# Antibody side chains at the surface of a CoA-binding protein

The target is a CoA-binding domain-containing protein from Pseudomonadota: MDAAVTEDEDIERIAHTVRTIAMVGLSPNEARPAWGVARYLQSQGYRVIPVNPGHAGKSILGEVVYADLTQIPTEAGVQMVDIFRRSEAVPQIVDEALASLPALKVIWTQLGVTSESAAQKARAQGLTVIQDRCPKIEFPRFL

The starting binder is an antibody Fv: VH: QVQLVQSGAEVKKPGASVKVSCKAFGYNFTLGHIHWVRQAPGQGLEWVGWINPLFGDTNYAQKFQGRVTMTRDTSISTAYMELSRLRSDDTAVYYCARADWLDNYFDIWGQGTMVTVSS VL: DIQMTQSPSSVSASVGDRVTIACRASESIYKDLNWYQQRPGKAPQLLIYAASNLGSGVPSRFSGSGSGTDFTLTINSLQPEDFATYYCQQSVIVPLTFGGGTKLEIK

Structure prediction before any mutation:
Amino acid sequence: MDAAVTEDEDIERIAHTVRTIAMVGLSPNEARPAWGVARYLQSQGYRVIPVNPGHAGKSILGEVVYADLTQIPTEAGVQMVDIFRRSEAVPQIVDEALASLPALKVIWTQLGVTSESAAQKARAQGLTVIQDRCPKIEFPRFL
Amino acid sequence: QVQLVQSGAEVKKPGASVKVSCKAFGYNFTLGHIHWVRQAPGQGLEWVGWINPLFGDTNYAQKFQGRVTMTRDTSISTAYMELSRLRSDDTAVYYCARADWLDNYFDIWGQGTMVTVSS
Amino acid sequence: DIQMTQSPSSVSASVGDRVTIACRASESIYKDLNWYQQRPGKAPQLLIYAASNLGSGVPSRFSGSGSGTDFTLTINSLQPEDFATYYCQQSVIVPLTFGGGTKLEIK
Repeated sequence: MDAAVTEDEDIERIAHTVRTIAMVGLSPNEARPAWGVARYLQSQGYRVIPVNPGHAGKSILGEVVYADLTQIPTEAGVQMVDIFRRSEAVPQIVDEALASLPALKVIWTQLGVTSESAAQKARAQGLTVIQDRCPKIEFPRFL
Repeated sequence: QVQLVQSGAEVKKPGASVKVSCKAFGYNFTLGHIHWVRQAPGQGLEWVGWINPLFGDTNYAQKFQGRVTMTRDTSISTAYMELSRLRSDDTAVYYCARADWLDNYFDIWGQGTMVTVSS
Repeated sequence: DIQMTQSPSSVSASVGDRVTIACRASESIYKDLNWYQQRPGKAPQLLIYAASNLGSGVPSRFSGSGSGTDFTLTINSLQPEDFATYYCQQSVIVPLTFGGGTKLEIK
């Protein structure tokens, strides 16, 4: 089985079945790509919960900002974590996600962001891991 | 290594347009916004706007809205800034700078392009 | 728009001195504050990002601190190559804005 075909099948399933996304590193700064990706996802009907310690308690794109993933109420039903942080921060973010998000199905890291150790940990817990990809590029291919 | 190389100095008359190029080397051009910052002689730094090379979207400071157009050609890893209806107070060095995909600190700057607007 | 105010506008100092430059934002910018060094006739270069992190290759005699509205850049034991103009810049929201600059001159 071609690895690229398998990843496309995973991305297609994610695009159709995920509804609530926590975005780590979302800022109100429109010059940061995270803002444009969050706005795209909202335009497609996804809920995007911002995670950013510098803006906790404020609002970004109509959603309350949490300081970290552990602060998100479990009833929010976060199914995917989209990570806009440098690769060395990914392992801690994945540990937080696994410990605190009971509906979690997907770990997604952005362009230029990878952590194979964190990806292996998430996969061992049954999660789908997409790395070094952007949903604003990938989702239109399948929606 | 990683660098941004800009086109040469320009001398223009009031009312003309100028188009400055900024070619990227040594990194994936689509991973990071290109910002344009200008500096009038003896003055500080002034943000003009940004372009996202991946999607082509832009944002301009209000002062330049309607007079500036930022574009890119990903096949040659080059960003462009065109400023129209030039006037003497547009005389400045124009820099392009890379902000990485995650943050807006400018870790790589072009060498600058002097644009002189005089009658 | 977030106004960035630097002080002093210029400072004279000797090699080996300790210099502190202040930057104030008109509203909270958390830690989204960067510092650039510009030597005469050259492009700016990143010095400090996110208030306190050294840019790549930046000597440890440079340090940044602050959060919210008040930030400082400190240069310990000035060297000849440190005589330049220094700019702060907020990166919390567009339009991105710079301080007016601080020129550091040899005494």

Binder residues are marked HC (heavy chain) or LC (light chain), and unmarked residues belong to the target. Numbering runs sequentially along each chain rather than following an antibody scheme. Nothing here is measured; every structure and outcome is a prediction.

The site consists mostly of loops. It includes the stretch from Pro28 to Pro33, nonpolar side chains at Phe84, Leu111, Val113 and Ile137, and charged ones at Arg32, Arg86 and Asp132. Each mutant is built on and compared with the working design, the best so far, which is initially the starting Fv.

## Around Ala31 and Arg86

For the mutant HC W50E + LC V92L, predicted binding is reduced. HC Trp50 originally rests against Ala31, while LC Val92 only grazes Ser27, Pro28, Asn29 and His55. The mutant cannot be placed reliably on the target. Trading an aromatic face for a charge beside a methyl group is a plausible cost, but either replacement could be responsible.

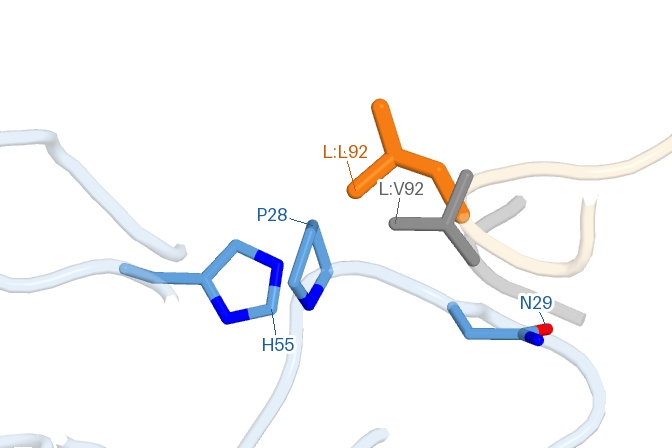
LC V92L is shown near Pro28, Asn29 and His55, with the old side chain gray, the new one orange and target residues blue. Here and below, any dashes link polar atoms that lie close in one sampled model; the text counts only contacts that most of the models share.

HC H33K + LC I93N is predicted to be very damaging. HC His33 hydrogen-bonds to the Ala31 backbone and lies against Ala31 and Pro33, whereas LC Ile93 just brushes Asn29. No dependable structure emerges. Lysine may bring unwelcome positive charge near Arg32, although its effect is not isolated.

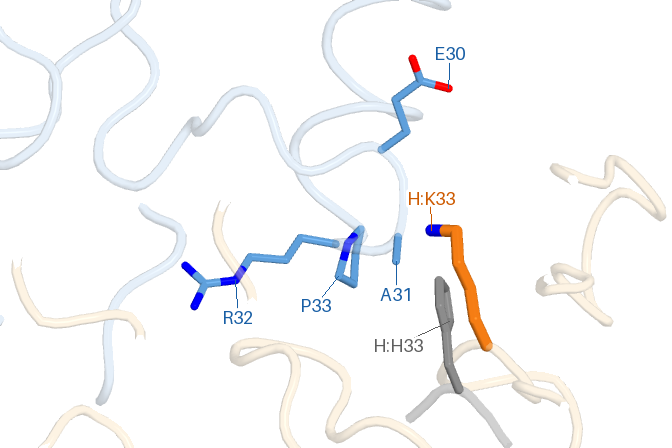
HC H33K is shown with Glu30, Ala31, Arg32 and Pro33.

With HC L102V + HC Y105R, computed binding goes down sharply. HC Leu102 nestles among Phe84, Arg85, Arg86 and Val113, and HC Tyr105 both leans on Arg86 and hydrogen-bonds to it. The new contacts are uncertain, but valine has less reach than leucine, and an arginine could repel Arg86.

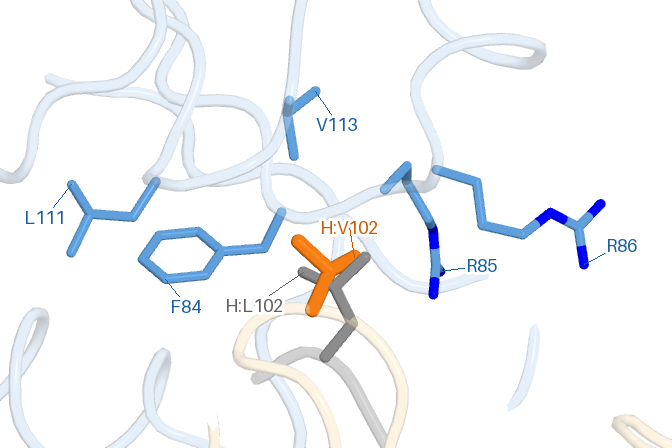
HC L102V is shown among Phe84, Arg85, Arg86, Leu111 and Val113.

HC D100W leaves predicted binding essentially unchanged. The salt bridge from HC Asp100 to Arg86 disappears, and tryptophan finds no lasting partner. Elsewhere, HC Leu102 gives up packing against Arg86 and HC Asn104 releases Ala31, while backbone hydrogen bonds form from HC Leu102 to Arg32 and from LC Val92 to Asn29. These gains may offset the losses. The starting Fv remains the working design.

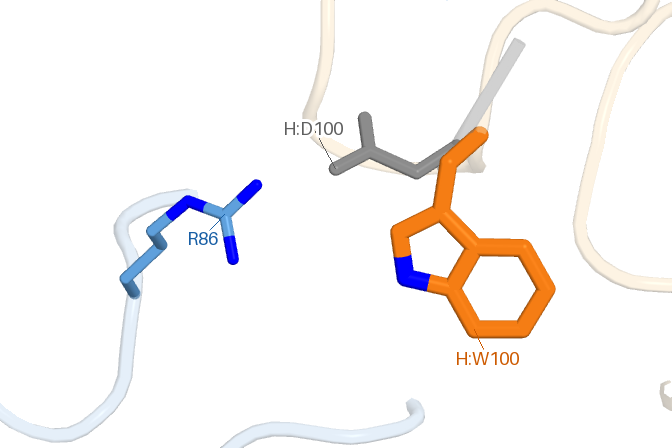
HC D100W is shown with Arg86.

## Near Gly54 and Asn29

LC Y30W + LC L96F is far less likely to bind, by the model. LC Tyr30 sits against Gly54, and LC Leu96 lies at the fringe of Asn29. Both replacements add bulk, so crowding is possible, but there is no trustworthy pose in which to check it.

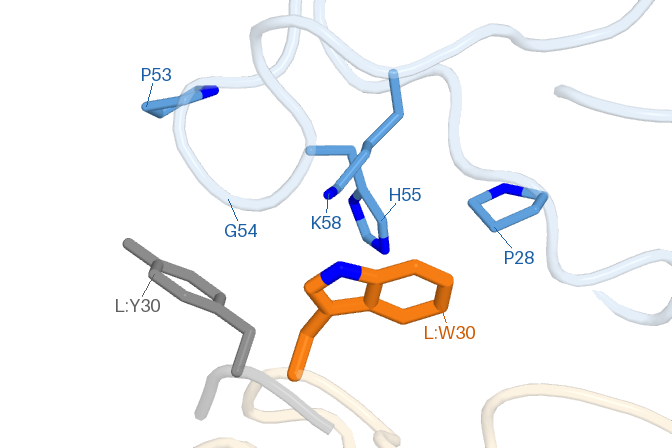
LC Y30W is shown with Pro28, Pro53, Gly54, His55 and Lys58.

Predicted binding is much weaker for HC D100N + HC N104Y. Beforehand, HC Asp100 pairs with Arg86, while HC Asn104 touches Ala31 and hydrogen-bonds to its backbone and to Asn29. The mutant's arrangement is unresolved. Since losing the salt bridge is tolerated in HC D100W, suspicion falls mainly on the large ring replacing the compact amide of HC Asn104.

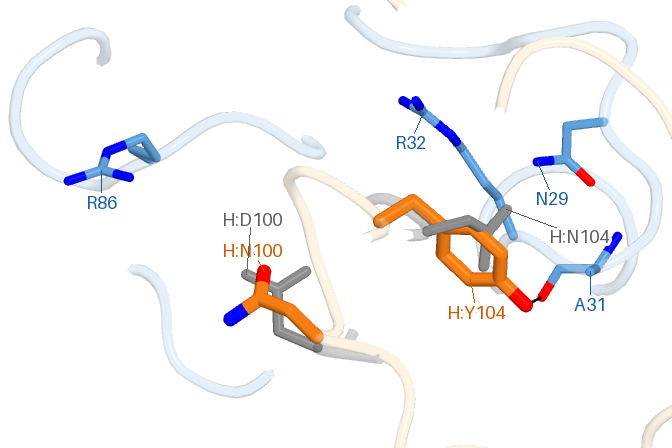
HC D100N + HC N104Y is shown with Asn29, Ala31, Arg32 and Arg86.

## The heavy-chain loops, from Leu111 to Arg32

With HC L31R + HC A99V, predicted binding is improved, and this mutant becomes the working design. HC Arg31 keeps the contact that leucine makes with Leu111 and adds a salt bridge to Asp132. Arginine suits such a spot because its hydrocarbon stem can cover a nonpolar neighbor while its charged tip reaches a carboxylate. HC position 99 makes no persistent target contact before or after.

Other contacts shift too. HC Leu102 gains a backbone hydrogen bond to Arg32, HC Asn104 lets go of Ala31, and LC Asp32 exchanges its salt bridge with Arg32 for a hydrogen bond to His55. The Asp132 pairing is an attractive explanation, though neither replacement is tested alone.

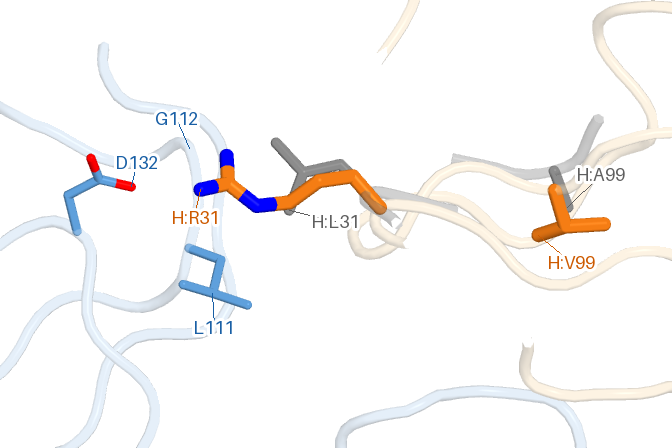
HC L31R + HC A99V is shown with Leu111, Gly112 and Asp132.

HC H35P + HC Y105F greatly reduces predicted binding. HC His35 has only a glancing contact with Ala31, and HC Tyr105 hydrogen-bonds to Arg86. Without a reliable complex, the cause stays open: phenylalanine lacks the hydrogen-bonding hydroxyl, and proline could distort the strand supporting the first heavy-chain loop.

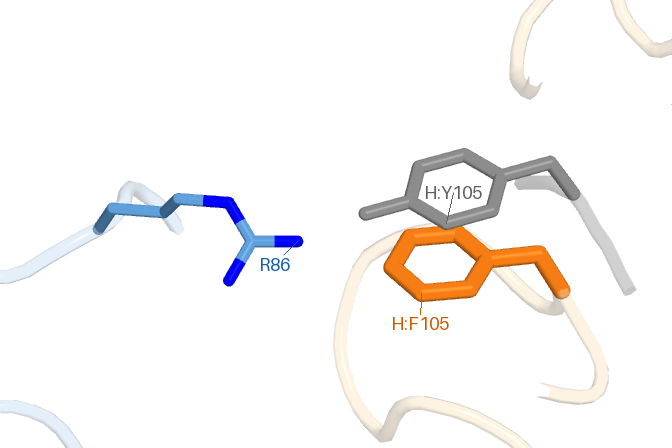
HC Y105F is shown with Arg86.

Computed binding drops steeply with HC N104W. In the current working design, HC Asn104 lies against Arg32; with tryptophan, the model settles on no clear binding mode. This lone replacement shows that the position itself is sensitive, perhaps because there is too little room for an indole ring.

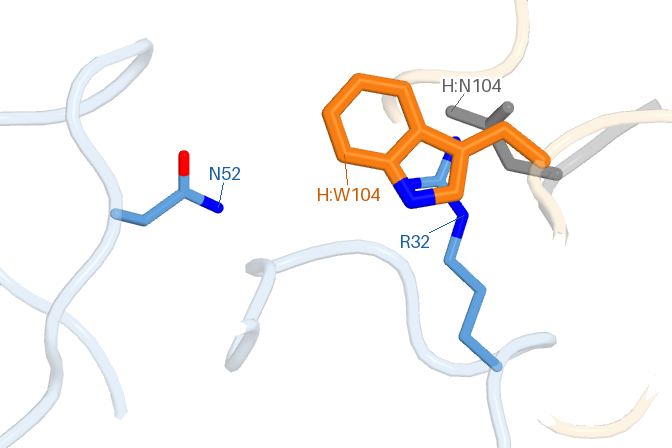
HC N104W is shown with the target's Arg32 and Asn52.

HC T58S + HC D100E makes predicted binding much stronger, and both replacements enter the working design. Neither position holds a steady target contact before or after, since HC Asp100 no longer pairs consistently with Arg86 at this stage. Elsewhere, HC Trp101 loses its packing against Phe84. Chemically the changes are modest, a methyl group removed and an acidic side chain lengthened, and the contacts do not explain the gain.

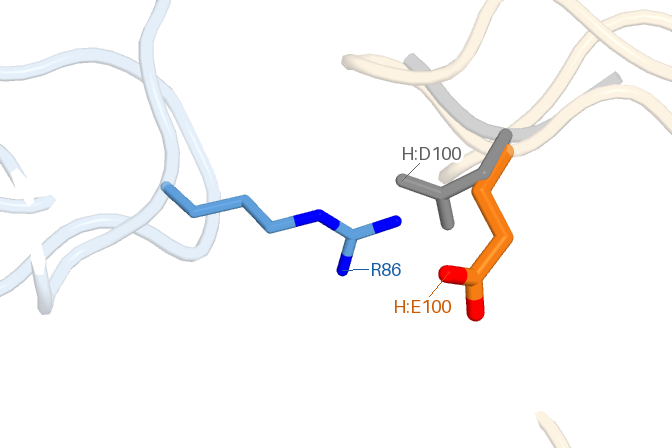
HC D100E is shown with Arg86.

## Along Pro28 to Pro33

LC I93V is predicted to be tolerated, with binding about unchanged, and is not carried forward. LC Ile93 skims Pro28 and Asn29, while the smaller valine settles against Pro28. Its neighbor LC Val92 loses contact with His55, so the exchange may simply balance out.

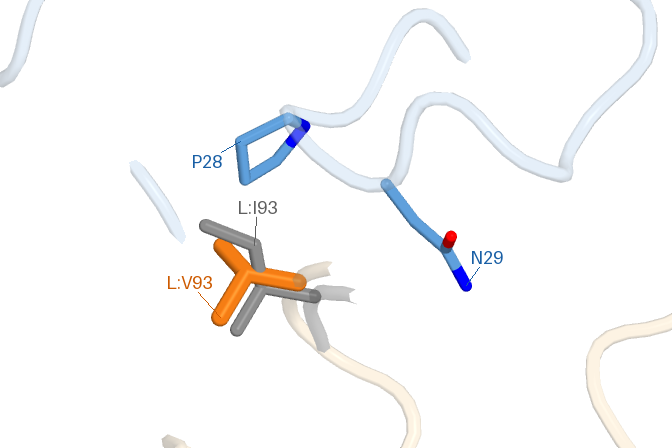
LC I93V is shown beside Pro28 and Asn29.

By the model, HC N104R + HC Y105V is much less likely to bind. HC Asn104 now hydrogen-bonds to Asn29 as well as touching Arg32, and HC Tyr105 hydrogen-bonds to Arg86. No convincing pose is found for the mutant. A long cation beside Arg32 could be unfavorable, as could a valine side chain that cannot hydrogen-bond.

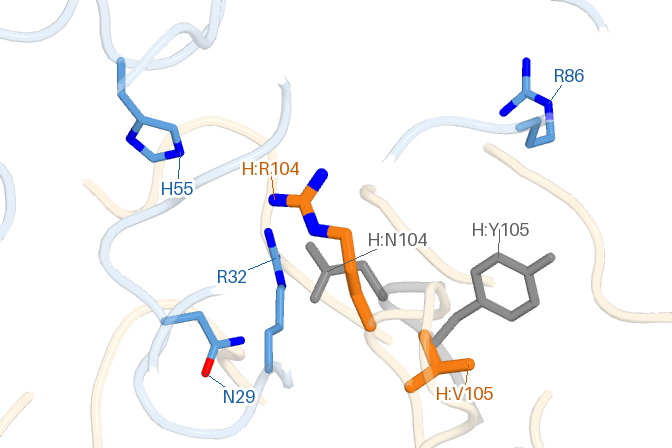
HC N104R + HC Y105V is shown with Asn29, Arg32, His55 and Arg86.

For HC R31N + HC W101D, predicted binding is greatly reduced. HC Asn31 retains neither the Leu111 contact nor the Asp132 salt bridge. HC Trp101 spans Pro33 and Leu111 and hydrogen-bonds to Gln110, but aspartate keeps only Pro33. Both replacements thus uncover Leu111 and remove polar links, which a new backbone hydrogen bond from HC Asp103 to Arg32 apparently cannot make up for.

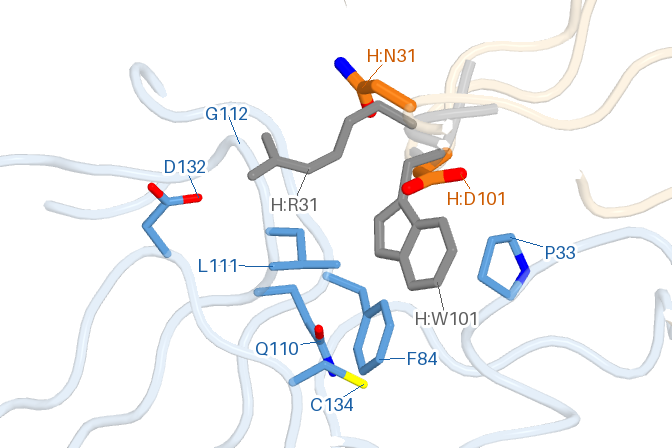
HC R31N + HC W101D is shown with Pro33, Phe84, Gln110, Leu111 and Asp132.

With HC H33V, computed binding goes up markedly, and the replacement joins the working design. HC His33 hydrogen-bonds to the Ala31 backbone and touches Arg32 and Pro33. Valine keeps only Pro33, and LC Val92 also loses contact with His55, so added contacts cannot account for the result. A small nonpolar side chain may fit the proline ring better while avoiding the cost of stripping water from histidine.

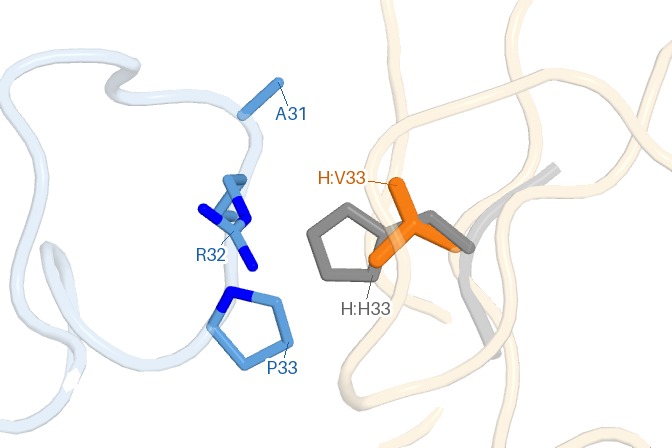
HC H33V is shown with Ala31, Arg32 and Pro33.

HC N104L + LC V92Y is predicted to be strongly damaging and is set aside. HC Leu104 preserves the Arg32 contact but loses the hydrogen bond to Asn29. LC Tyr92 gives up valine's backbone bond to Asn29, instead resting on His55 and hydrogen-bonding to His55, Lys58 and the Gly54 backbone.

Elsewhere, HC Tyr105 gains a hydrogen bond to Arg86, LC Tyr30 meets Pro53 and LC Ile93 meets Pro28, while HC Trp101 loses its bond to Gln110. The links to Asn29 and Gln110 may be worth more than all these additions, though the effects of the two replacements cannot be separated.

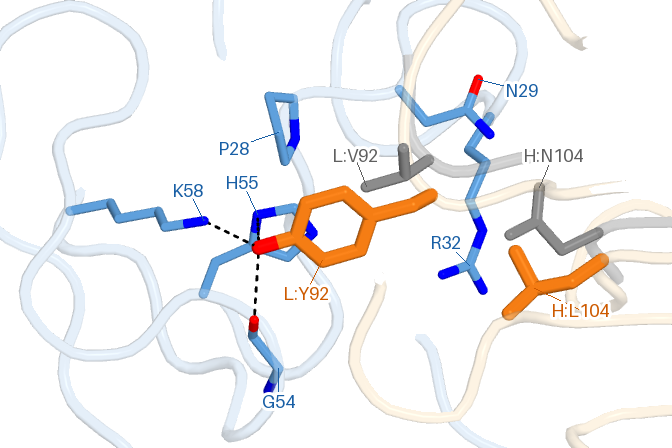
HC N104L + LC V92Y is shown with Pro28, Asn29, Arg32, Gly54, His55 and Lys58.

## The whole interface

The best design overall carries HC L31R + H33V + T58S + A99V + D100E with the original light chain, and its predicted binding is much stronger than that of the starting Fv. Its interface is modelled with confidence.

Its sequence is: VH: QVQLVQSGAEVKKPGASVKVSCKAFGYNFTRGVIHWVRQAPGQGLEWVGWINPLFGDSNYAQKFQGRVTMTRDTSISTAYMELSRLRSDDTAVYYCARVEWLDNYFDIWGQGTMVTVSS VL: DIQMTQSPSSVSASVGDRVTIACRASESIYKDLNWYQQRPGKAPQLLIYAASNLGSGVPSRFSGSGSGTDFTLTINSLQPEDFATYYCQQSVIVPLTFGGGTKLEIK

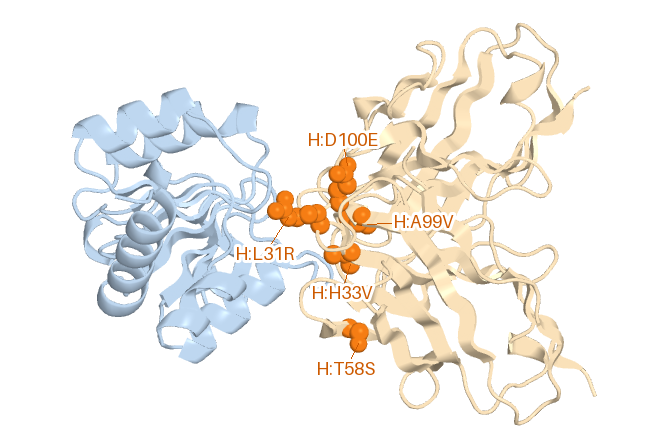
The final complex is shown with the target pale blue, the binder pale orange and the side chains that differ from the start as orange spheres.

The predictions favor nonpolar cover over Pro33 and Leu111, bordered by well-placed polar groups. That means a small hydrophobic side chain like HC Val33 on Pro33, a broad aromatic like HC Trp101 reaching Leu111 and Gln110, and a long cation like HC Arg31 linking Leu111 to Asp132. HC Leu102 extends the cover to Phe84, Arg86 and Val113. Of these preferences, only HC Val33 rests on a lone replacement.

At Asn29, the favored partners are the compact amide of HC Asn104 and the backbones of LC Ser91 and LC Val92. The best design also retains aromatics at HC Trp50, HC Tyr105 and LC Tyr30, along with the untested contacts of HC Leu54 and HC Phe55 at Ile137. HC Ser58 and HC Glu100 are favored as a pair despite lacking steady target contacts.

The predictions argue against bulky or nonpolar replacements for HC Asn104, new positive charge near Arg32 or Arg86, and short polar side chains facing Leu111, though most of this evidence comes from paired replacements. Against this target, they appear to reward the fit of each side chain more than the number of contacts it makes.